# Substitutions in a minibinder designed against a Deinococcus S24 family peptidase

Target sequence: MPIPLGFRRHGMFVVQADGDSMTLPDGSGITHGSLVLVHGRDVLTERGHCYAFRLDDGTLVLKRLNLYQGRPALHSDNPAYGPLLLDAGIRNLGRVYAYNVAGRGWVSSGYRGL

Starting binder sequence: DNLIVVIVDISDYDFDKVREKLKKAEPELKKKFREAAKEILGDKANKVEFLIMLDEDYLYVFPFGPPLSKLSEEEKEEIVEKLREILIKKLEEN

Co-folded model of the target and the binder:
């Protein structure tokens, strides 16, 4: 589903989640195939909130920014994935505002601690 | 590589007001951070990125990029103090 023109205010866009790194062990959260609403102009990172990042190799990922051993790192909600230290080649593409699993409706993305 | 971080305690501030102020000011702040870094790194500061991160208690700025690995500890401290002054000035604006 394309983003409506009204949603393009300030760089809003939708991506589709590929994989399960933001899926919680109980199967909740951002699952494979979920639609994810990103605000591309909201790049101030609030600790424990989810953002879209472009990695050094061009890969797009959804992760939470938090600390790992005192350093900024990209964390997954799925504990099978370890943290990735942030570096200068990684670009913050915007804050995840909401996600939509299997077309069931939009759920607001919120804080999650470590 | 060594960690460079600027930390400002913001626990006495209204968090929502700080967050909204910084969200609006982030491009201006990063520009000022780069100008401050140029005083030490010259044009290599253009290869440095800055992450601003916050929670209810702390405001963090992490400069990072290849040029930083070549700095002395004194130069790293100088960058930290310059960035801290910029942050405090922004936080104290009405």
């Amino acid at each position: 589903m394309p983003i409506p023109l009204g949603f393009r205010r300030h760089g809003m866009f939708v991506v589709q989640a590929d994989g399960d790194s933001m899926t919680l062990p109980d199967g909740s959260g951002i699952t494979h195939g979920s639609l994810v609403l990103v605000h591309g102009r909201d790049v101030l990172t609030e600790r424990g909130h989810c953002y879209a990042f472009r990695l050094d190799d061009g890969t797009l990922v959804l992760k939470r920014l938090n600390l790992y051993q005192g350093r900024p790192a990209l964390h997954s909600d799925n504990p099978a994935y370890g943290p990735l230290l942030l570096d200068a080649g990684i670009r913050n593409l915007g804050r995840v505002y909401a996600y939509n699993v299997a077309g069931r409706g939009w759920v607001s993305s919120g804080y999650r601690g470590l | 590589d060594n960690l460079i971080v600027v930390i400002v305690d913001i626990s006495d501030y209204d968090f929502d007001k700080v967050r909204e102020k910084l969200k609006k000011a982030e491009p201006e702040l990063k520009k000022k951070f780069r100008e401050a870094a140029k005083e030490i790194l010259g044009d290599k500061a253009n290869k440095v990125e800055f992450l601003i991160m916050l929670d209810e208690d702390y405001l963090y700025v992490f400069p990072f990029g290849p040029p930083l690995s070549k700095l002395s500890e004194e130069e790293k401290e100088e960058i930290v103090e310059k960035l801290r002054e910029i942050l405090i000035k922004k936080l104290e604006e009405n």

The site on the peptidase had two parts: a loop running from Asp42 to Arg47, and a largely hydrophobic patch of Leu65, Leu67, Pro72, Leu86 and Ala88. Strand 2 of the 94-residue binder formed backbone hydrogen bonds with the target's Thr45 and Arg47. Helix 1 lay against the same loop, while side chains from strands 2 and 3 covered the patch.

All structures and binding effects described here were computed, and none was measured. Each mutant was built on, and compared with, the best design up to that point, called the baseline.

## F64I

The predicted outcome of F64I, in strand 3, was improved engagement of the target. Phenylalanine had rested against the target's Leu86, Asp87 and Ala88, whereas isoleucine reached only the last two. The binder's Leu51 also lost touch with the target's Thr45. A compact aliphatic side chain may fit this loop more comfortably than a ring, though the contacts did not explain the gain. This mutant became the baseline.

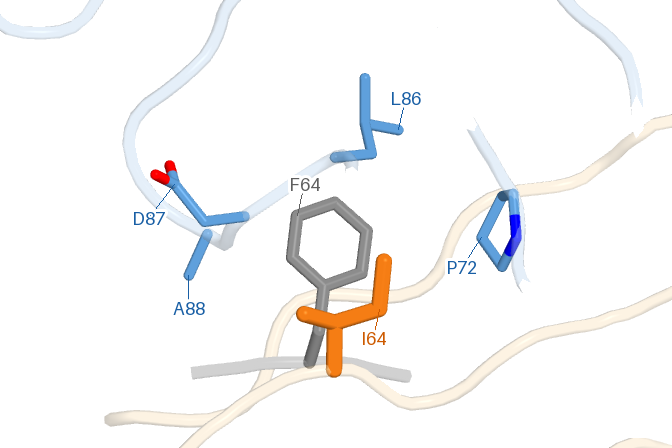
F64I, with the old side chain in gray, the new one in orange, and target residues Pro72, Leu86, Asp87 and Ala88 in blue. Dashes in these pictures mark polar contacts in a single prediction; the text counts only contacts that most of the models share.

## F15S and R19H

The F15S and R19H substitutions, in helix 1, were predicted to reduce affinity sharply. Phe15 had lain against the target's Glu46, and Arg19 had formed salt bridges with its Asp42 and Glu46. The mutant could not be placed reliably on the target. Losing both a ring and a dependable positive charge plausibly loosened the helix from this acidic loop. The baseline was kept.

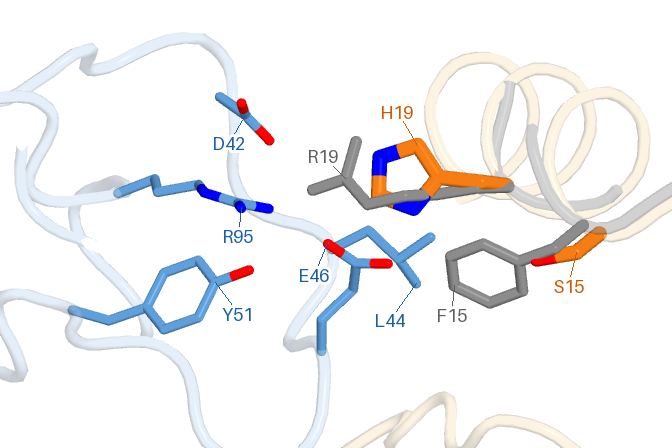
F15S and R19H beside the target's Asp42, Leu44, Glu46 and Arg95.

## V5K, K23R and S69A

Following V5K, K23R and S69A, the binder was expected to hold the target more tightly. In strand 1, Lys5 grazed the target's Gly70, where valine had made no lasting contact. In helix 1, Arg23 kept lysine's contact with the target's Leu44 but not with Asp42. Position 69, in helix 3, stayed off the interface.

Elsewhere, the binder's Glu26 regained a hydrogen bond to the backbone of the target's Leu44, and Ile64 reached the target's Leu86. No single substitution could be credited, and all three entered the baseline.

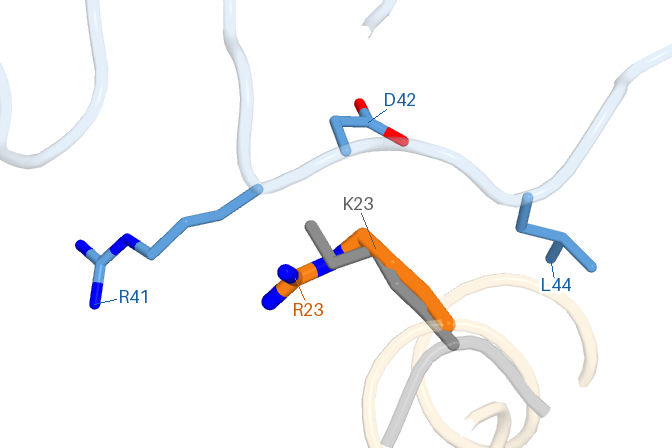
K23R beside the target's Arg41, Asp42 and Leu44.

## E26Q

In this binder, E26Q did not appreciably alter computed binding. From helix 1, glutamate had touched the target's Val43 and Leu44 and hydrogen-bonded to the Leu44 backbone. Glutamine kept only the packing against Leu44, suggesting that the charge and hydrogen bond were dispensable. The baseline stood.

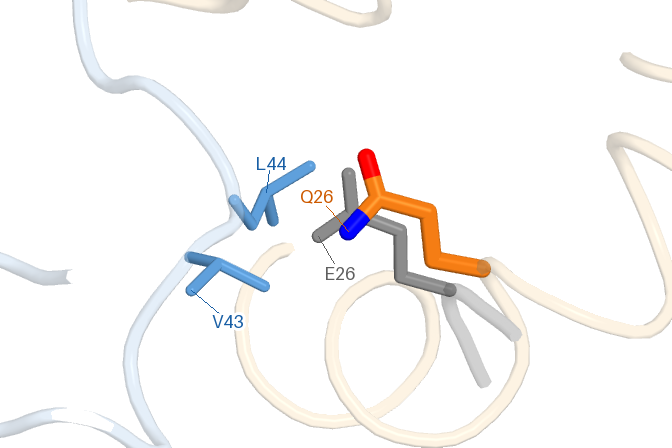
E26Q beside the target's Val43 and Leu44.

## E49D

The mutant carrying E49D, in strand 2, roughly matched the baseline in predicted binding. Glutamate had contacted the target's Ala88 and formed a salt bridge with its Arg91, while the shorter aspartate touched Gly89 instead. The binder's Ile52 also lost a hydrogen bond to the target's Thr45. The salt bridge apparently contributed little, and E49D was not retained.

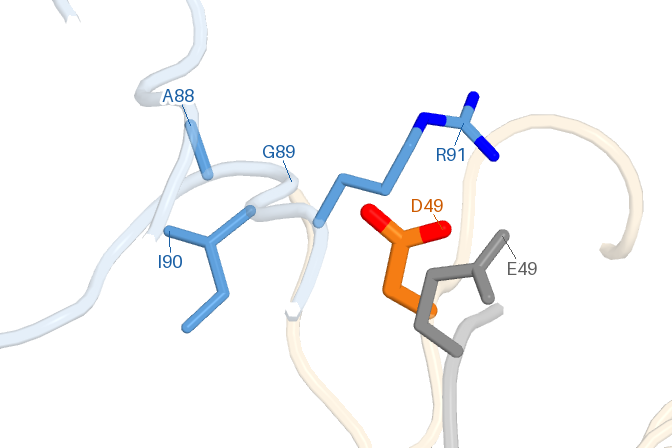
E49D beside the target's Ala88, Gly89, Ile90 and Arg91.

## E26H and E49L

The modelled outcome of E26H and E49L was better engagement of the target. His26 lay against the target's Val43 and Leu44 without glutamate's hydrogen bond, and Leu49 touched its Ala88 without the bridge to Arg91. The binder's Leu3 gained contact with the target's Pro72, while Phe62 and Ile64 lost the target's Leu67 and Ala88, respectively.

Histidine and leucine may suit these nonpolar neighbors better than glutamate did. Charge removal alone was an incomplete explanation, since E26Q had been neutral. Both substitutions were carried forward, their separate contributions unknown.

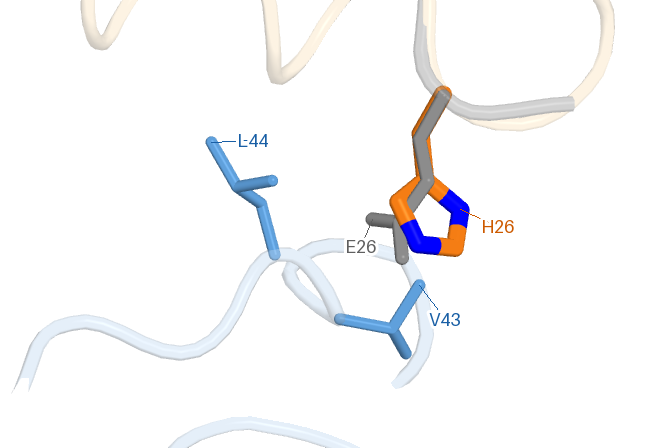
E26H beside the target's Val43 and Leu44.

## F62W and I64V

The F62W and I64V substitutions, in strand 3, were about neutral for predicted affinity. Tryptophan rested on the target's Pro72 as phenylalanine had, and valine kept the target's Asp87 but lost Leu86. Several helix 1 contacts also shifted. The larger ring found no new partner, and the baseline was unchanged.

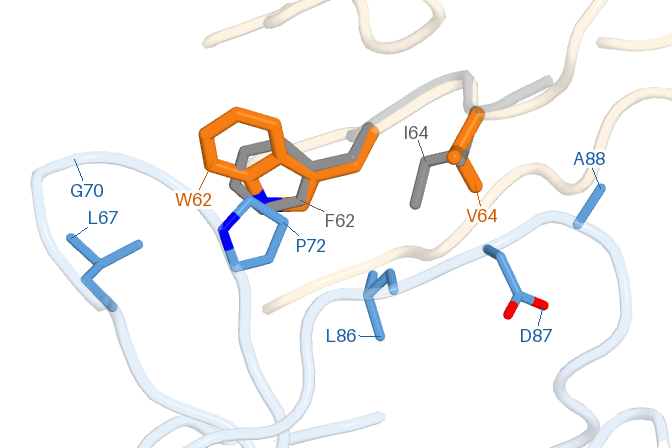
F62W and I64V beside the target's Leu67, Pro72, Leu86 and Asp87.

## K31R

Following K31R, the binder was expected to bind about as tightly as the baseline. Neither side chain at this helix 1 position engaged the target, and the charge was conserved. The binder's Arg23 slipped off the target's Leu44 at no evident cost. K31R was set aside.

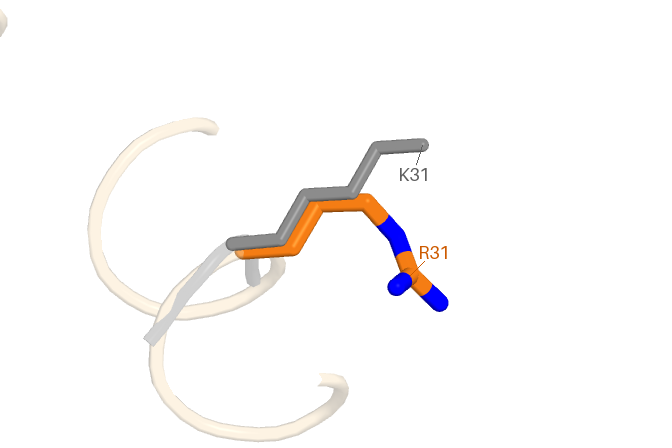
K31R, with no target residue near enough to be shown.

## E92N

In this binder, E92N left modelled binding essentially unaltered. Position 92, in helix 4, was off the interface before and after, which probably explained why its charge mattered little. The binder's His26 lost contact with the target's Val43. The baseline stood.

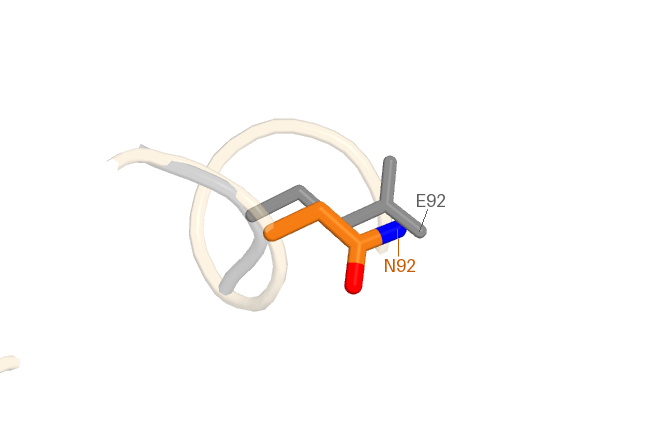
E92N, with no target residue close enough to appear.

## M53Y, L54A and F62H

The mutant carrying M53Y, L54A and F62H fell far below the baseline in predicted binding. In strand 2, Met53 had touched the target's Arg47, Leu65 and Leu67; tyrosine gave up Leu67 and added Thr45 and Pro72. Ala54 preserved the backbone pairing but lost leucine's contact with the target's Leu44. His62 remained on the target's Pro72.

The binder's Leu3, Arg23 and Ile52 also lost interactions. Reduced cover for Leu44 and more polar rings on the hydrophobic patch were plausible causes, but could not be separated. The mutant was discarded.

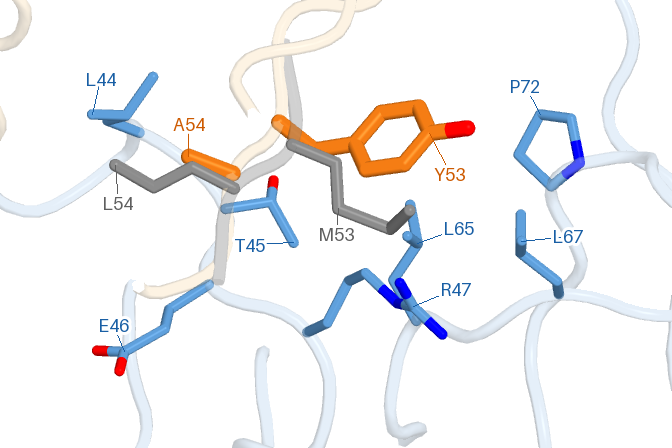
M53Y and L54A beside the target's Leu44, Thr45, Arg47, Leu65, Leu67 and Pro72.

## L51Q and I64G

The computed outcome of L51Q and I64G was a large loss of engagement. In strand 2, Leu51 had spanned the target's Leu65, Pro72 and Leu86; glutamine lost Pro72 and put a polar amide against the two leucines. Gly64 gave up isoleucine's contacts with the target's Leu86 and Asp87. Together they probably left the patch poorly covered, and glycine may also have weakened strand 3. Neither was kept.

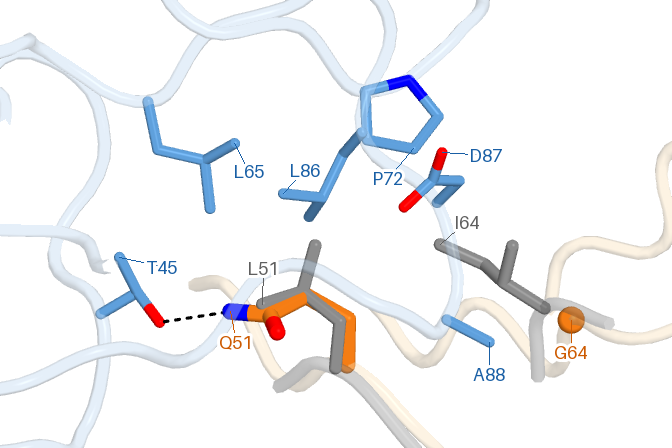
L51Q and I64G beside the target's Leu65, Pro72, Leu86 and Asp87.

## R19L, L51F and Y60W

The R19L, L51F and Y60W substitutions together had little effect on predicted affinity. Leu19 replaced the salt bridge to the target's Glu46 with nonpolar contact and removed a positive charge near the target's Arg95. Phe51 kept all of leucine's partners and added the target's Thr45. In strand 3, Trp60 lay against the target's Arg47 and Leu67 but lost tyrosine's hydrogen bond to Arg47.

The binder's Arg23 formed a salt bridge with the target's Asp42, while also nearing Arg95. Gains and losses may have cancelled, and the baseline was retained.

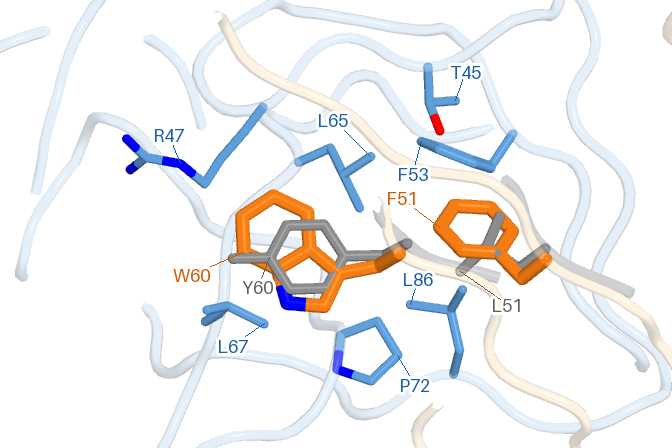
L51F and Y60W beside the target's Thr45, Arg47, Leu65, Leu67, Pro72 and Leu86.

## F15V, R19K and F62I

Following F15V, R19K and F62I, the binder was expected to bind much less tightly. Val15 lost phenylalanine's contact with the target's Glu46. Lys19 preserved the salt bridge to Glu46 and also touched the target's Leu44, while Ile62 still met its Pro72. With the charge at 19 intact, suspicion fell on the missing rings at 15 and 62, although neither was tested alone. The baseline stood.

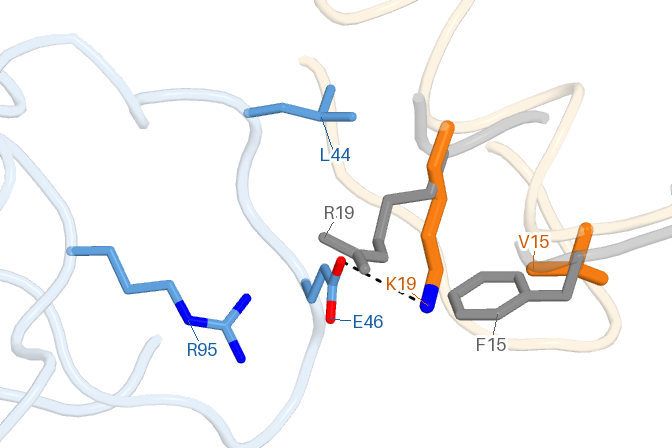
F15V and R19K beside the target's Leu44, Glu46 and Arg95.

## K30L

In this binder, K30L made no clear difference to computed binding. Neither lysine nor leucine at this helix 1 position held a contact with the target, so the added hydrophobicity presumably had nothing there to act on. It was not adopted.

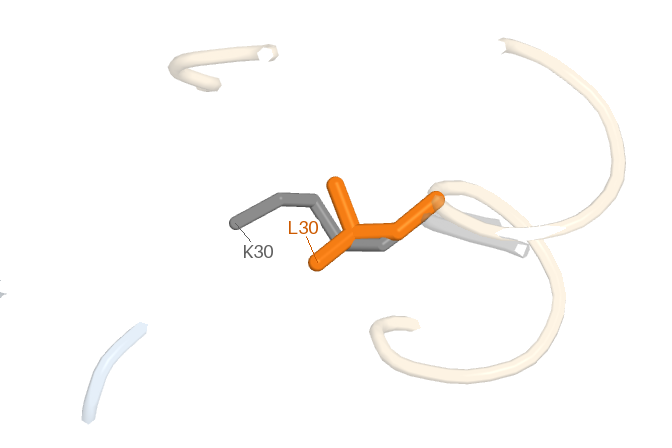
K30L, with no target residue near enough to be drawn.

## E20R

The mutant carrying E20R was on a par with the baseline in predicted binding. This charge reversal in helix 1 lay outside the interface. The binder's nearby Arg23 gained a salt bridge with the target's Asp42, without evident benefit, and the baseline was kept.

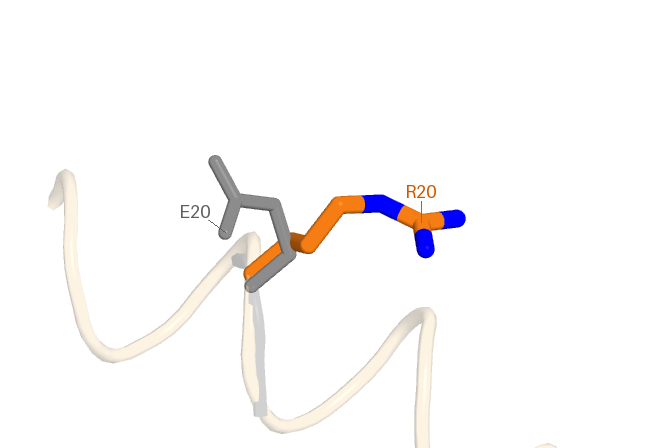
E20R, with no target residue close enough to be shown.

## K38R and P66K

The modelled outcome of K38R and P66K was essentially no change in engagement. Position 38 in helix 1 and position 66 in helix 3 made no lasting target contacts before or after. The binder's Arg23 again lost touch with the target's Leu44. Neither substitution was retained.

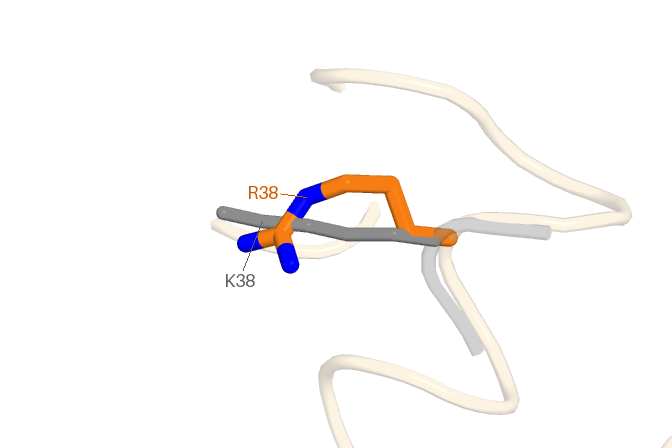
K38R, with no target residue near enough to appear.

## R19I, M53F and F62Y

The R19I, M53F and F62Y substitutions reduced predicted affinity. Ile19 lost the salt bridge and only brushed the target's Leu44 and Glu46. Phe53 kept the target's Leu65 and Leu67 but exchanged Arg47 for Thr45 and Pro72. Tyr62 stayed on Pro72 and added a hydrogen bond to the backbone of the target's Gly70.

As in the mutant containing M53Y, the ring at 53 reached Pro72 while the binder's Leu3 lost it, hinting at crowding. The binder's His26 and Ile52 also lost contacts with the target's Val43 and Leu44, respectively. No cause was isolated, and the baseline stood.

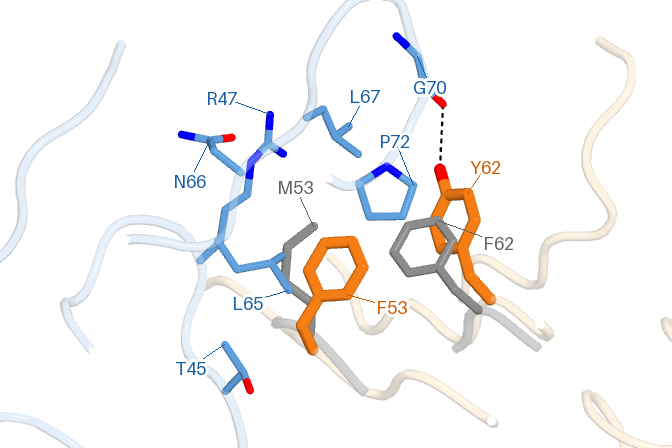
M53F and F62Y beside the target's Arg47, Leu65, Leu67, Gly70 and Pro72.

## The final design

The best design carried V5K, K23R, E26H, E49L, F64I and S69A. It was predicted to bind far better than the starting binder, with a confidently modelled interface. In that model, the binder's Lys5 hydrogen-bonded to the backbone of the target's Gly70, and Asp1 formed a salt bridge with the target's Arg71.

Final binder sequence: DNLIKVIVDISDYDFDKVREKLRKAHPELKKKFREAAKEILGDKANKVLFLIMLDEDYLYVFPIGPPLAKLSEEEKEEIVEKLREILIKKLEEN

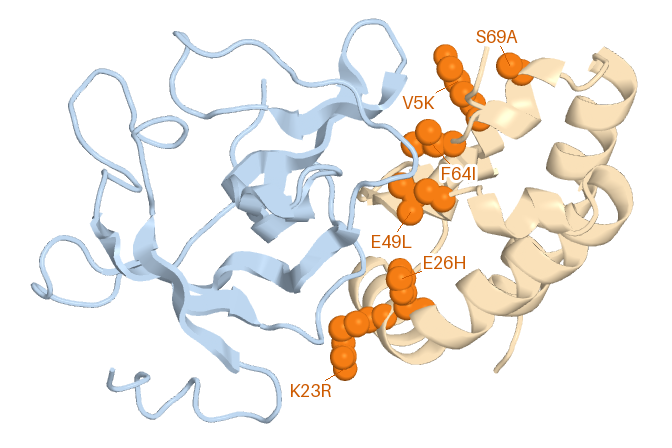
The whole final complex, with the target in pale blue, the binder in pale orange, and side chains that differ from the start as orange spheres.

## What this target wants from a binder

The predictions favored a strand paired with the backbone of the target's Thr45 and Arg47, flanked by nonpolar packing. The binder's Leu22, His26, Ile52 and Leu54 covered the target's Leu44. On the hydrophobic patch, the favored arrangement was a sizeable nonpolar residue at binder position 51, flexible methionine at 53, phenylalanine or tryptophan at 62, and aliphatic side chains at 49 and 64, with isoleucine preferred over phenylalanine at 64.

Phe15 and Arg19 of the binder met the target's Glu46, and Asp55 and Tyr60 met its Arg47. The polar interactions at 19 and 60 could be traded for packing in one combination, whereas both mutants lacking Phe15 fared far worse.

The predictions argued against small residues at binder positions 15, 54 and 64, a polar residue at 51, and rings at 53, with the caution that each was tested only alongside other substitutions. Mutants altered solely away from the interface brought no predicted gain.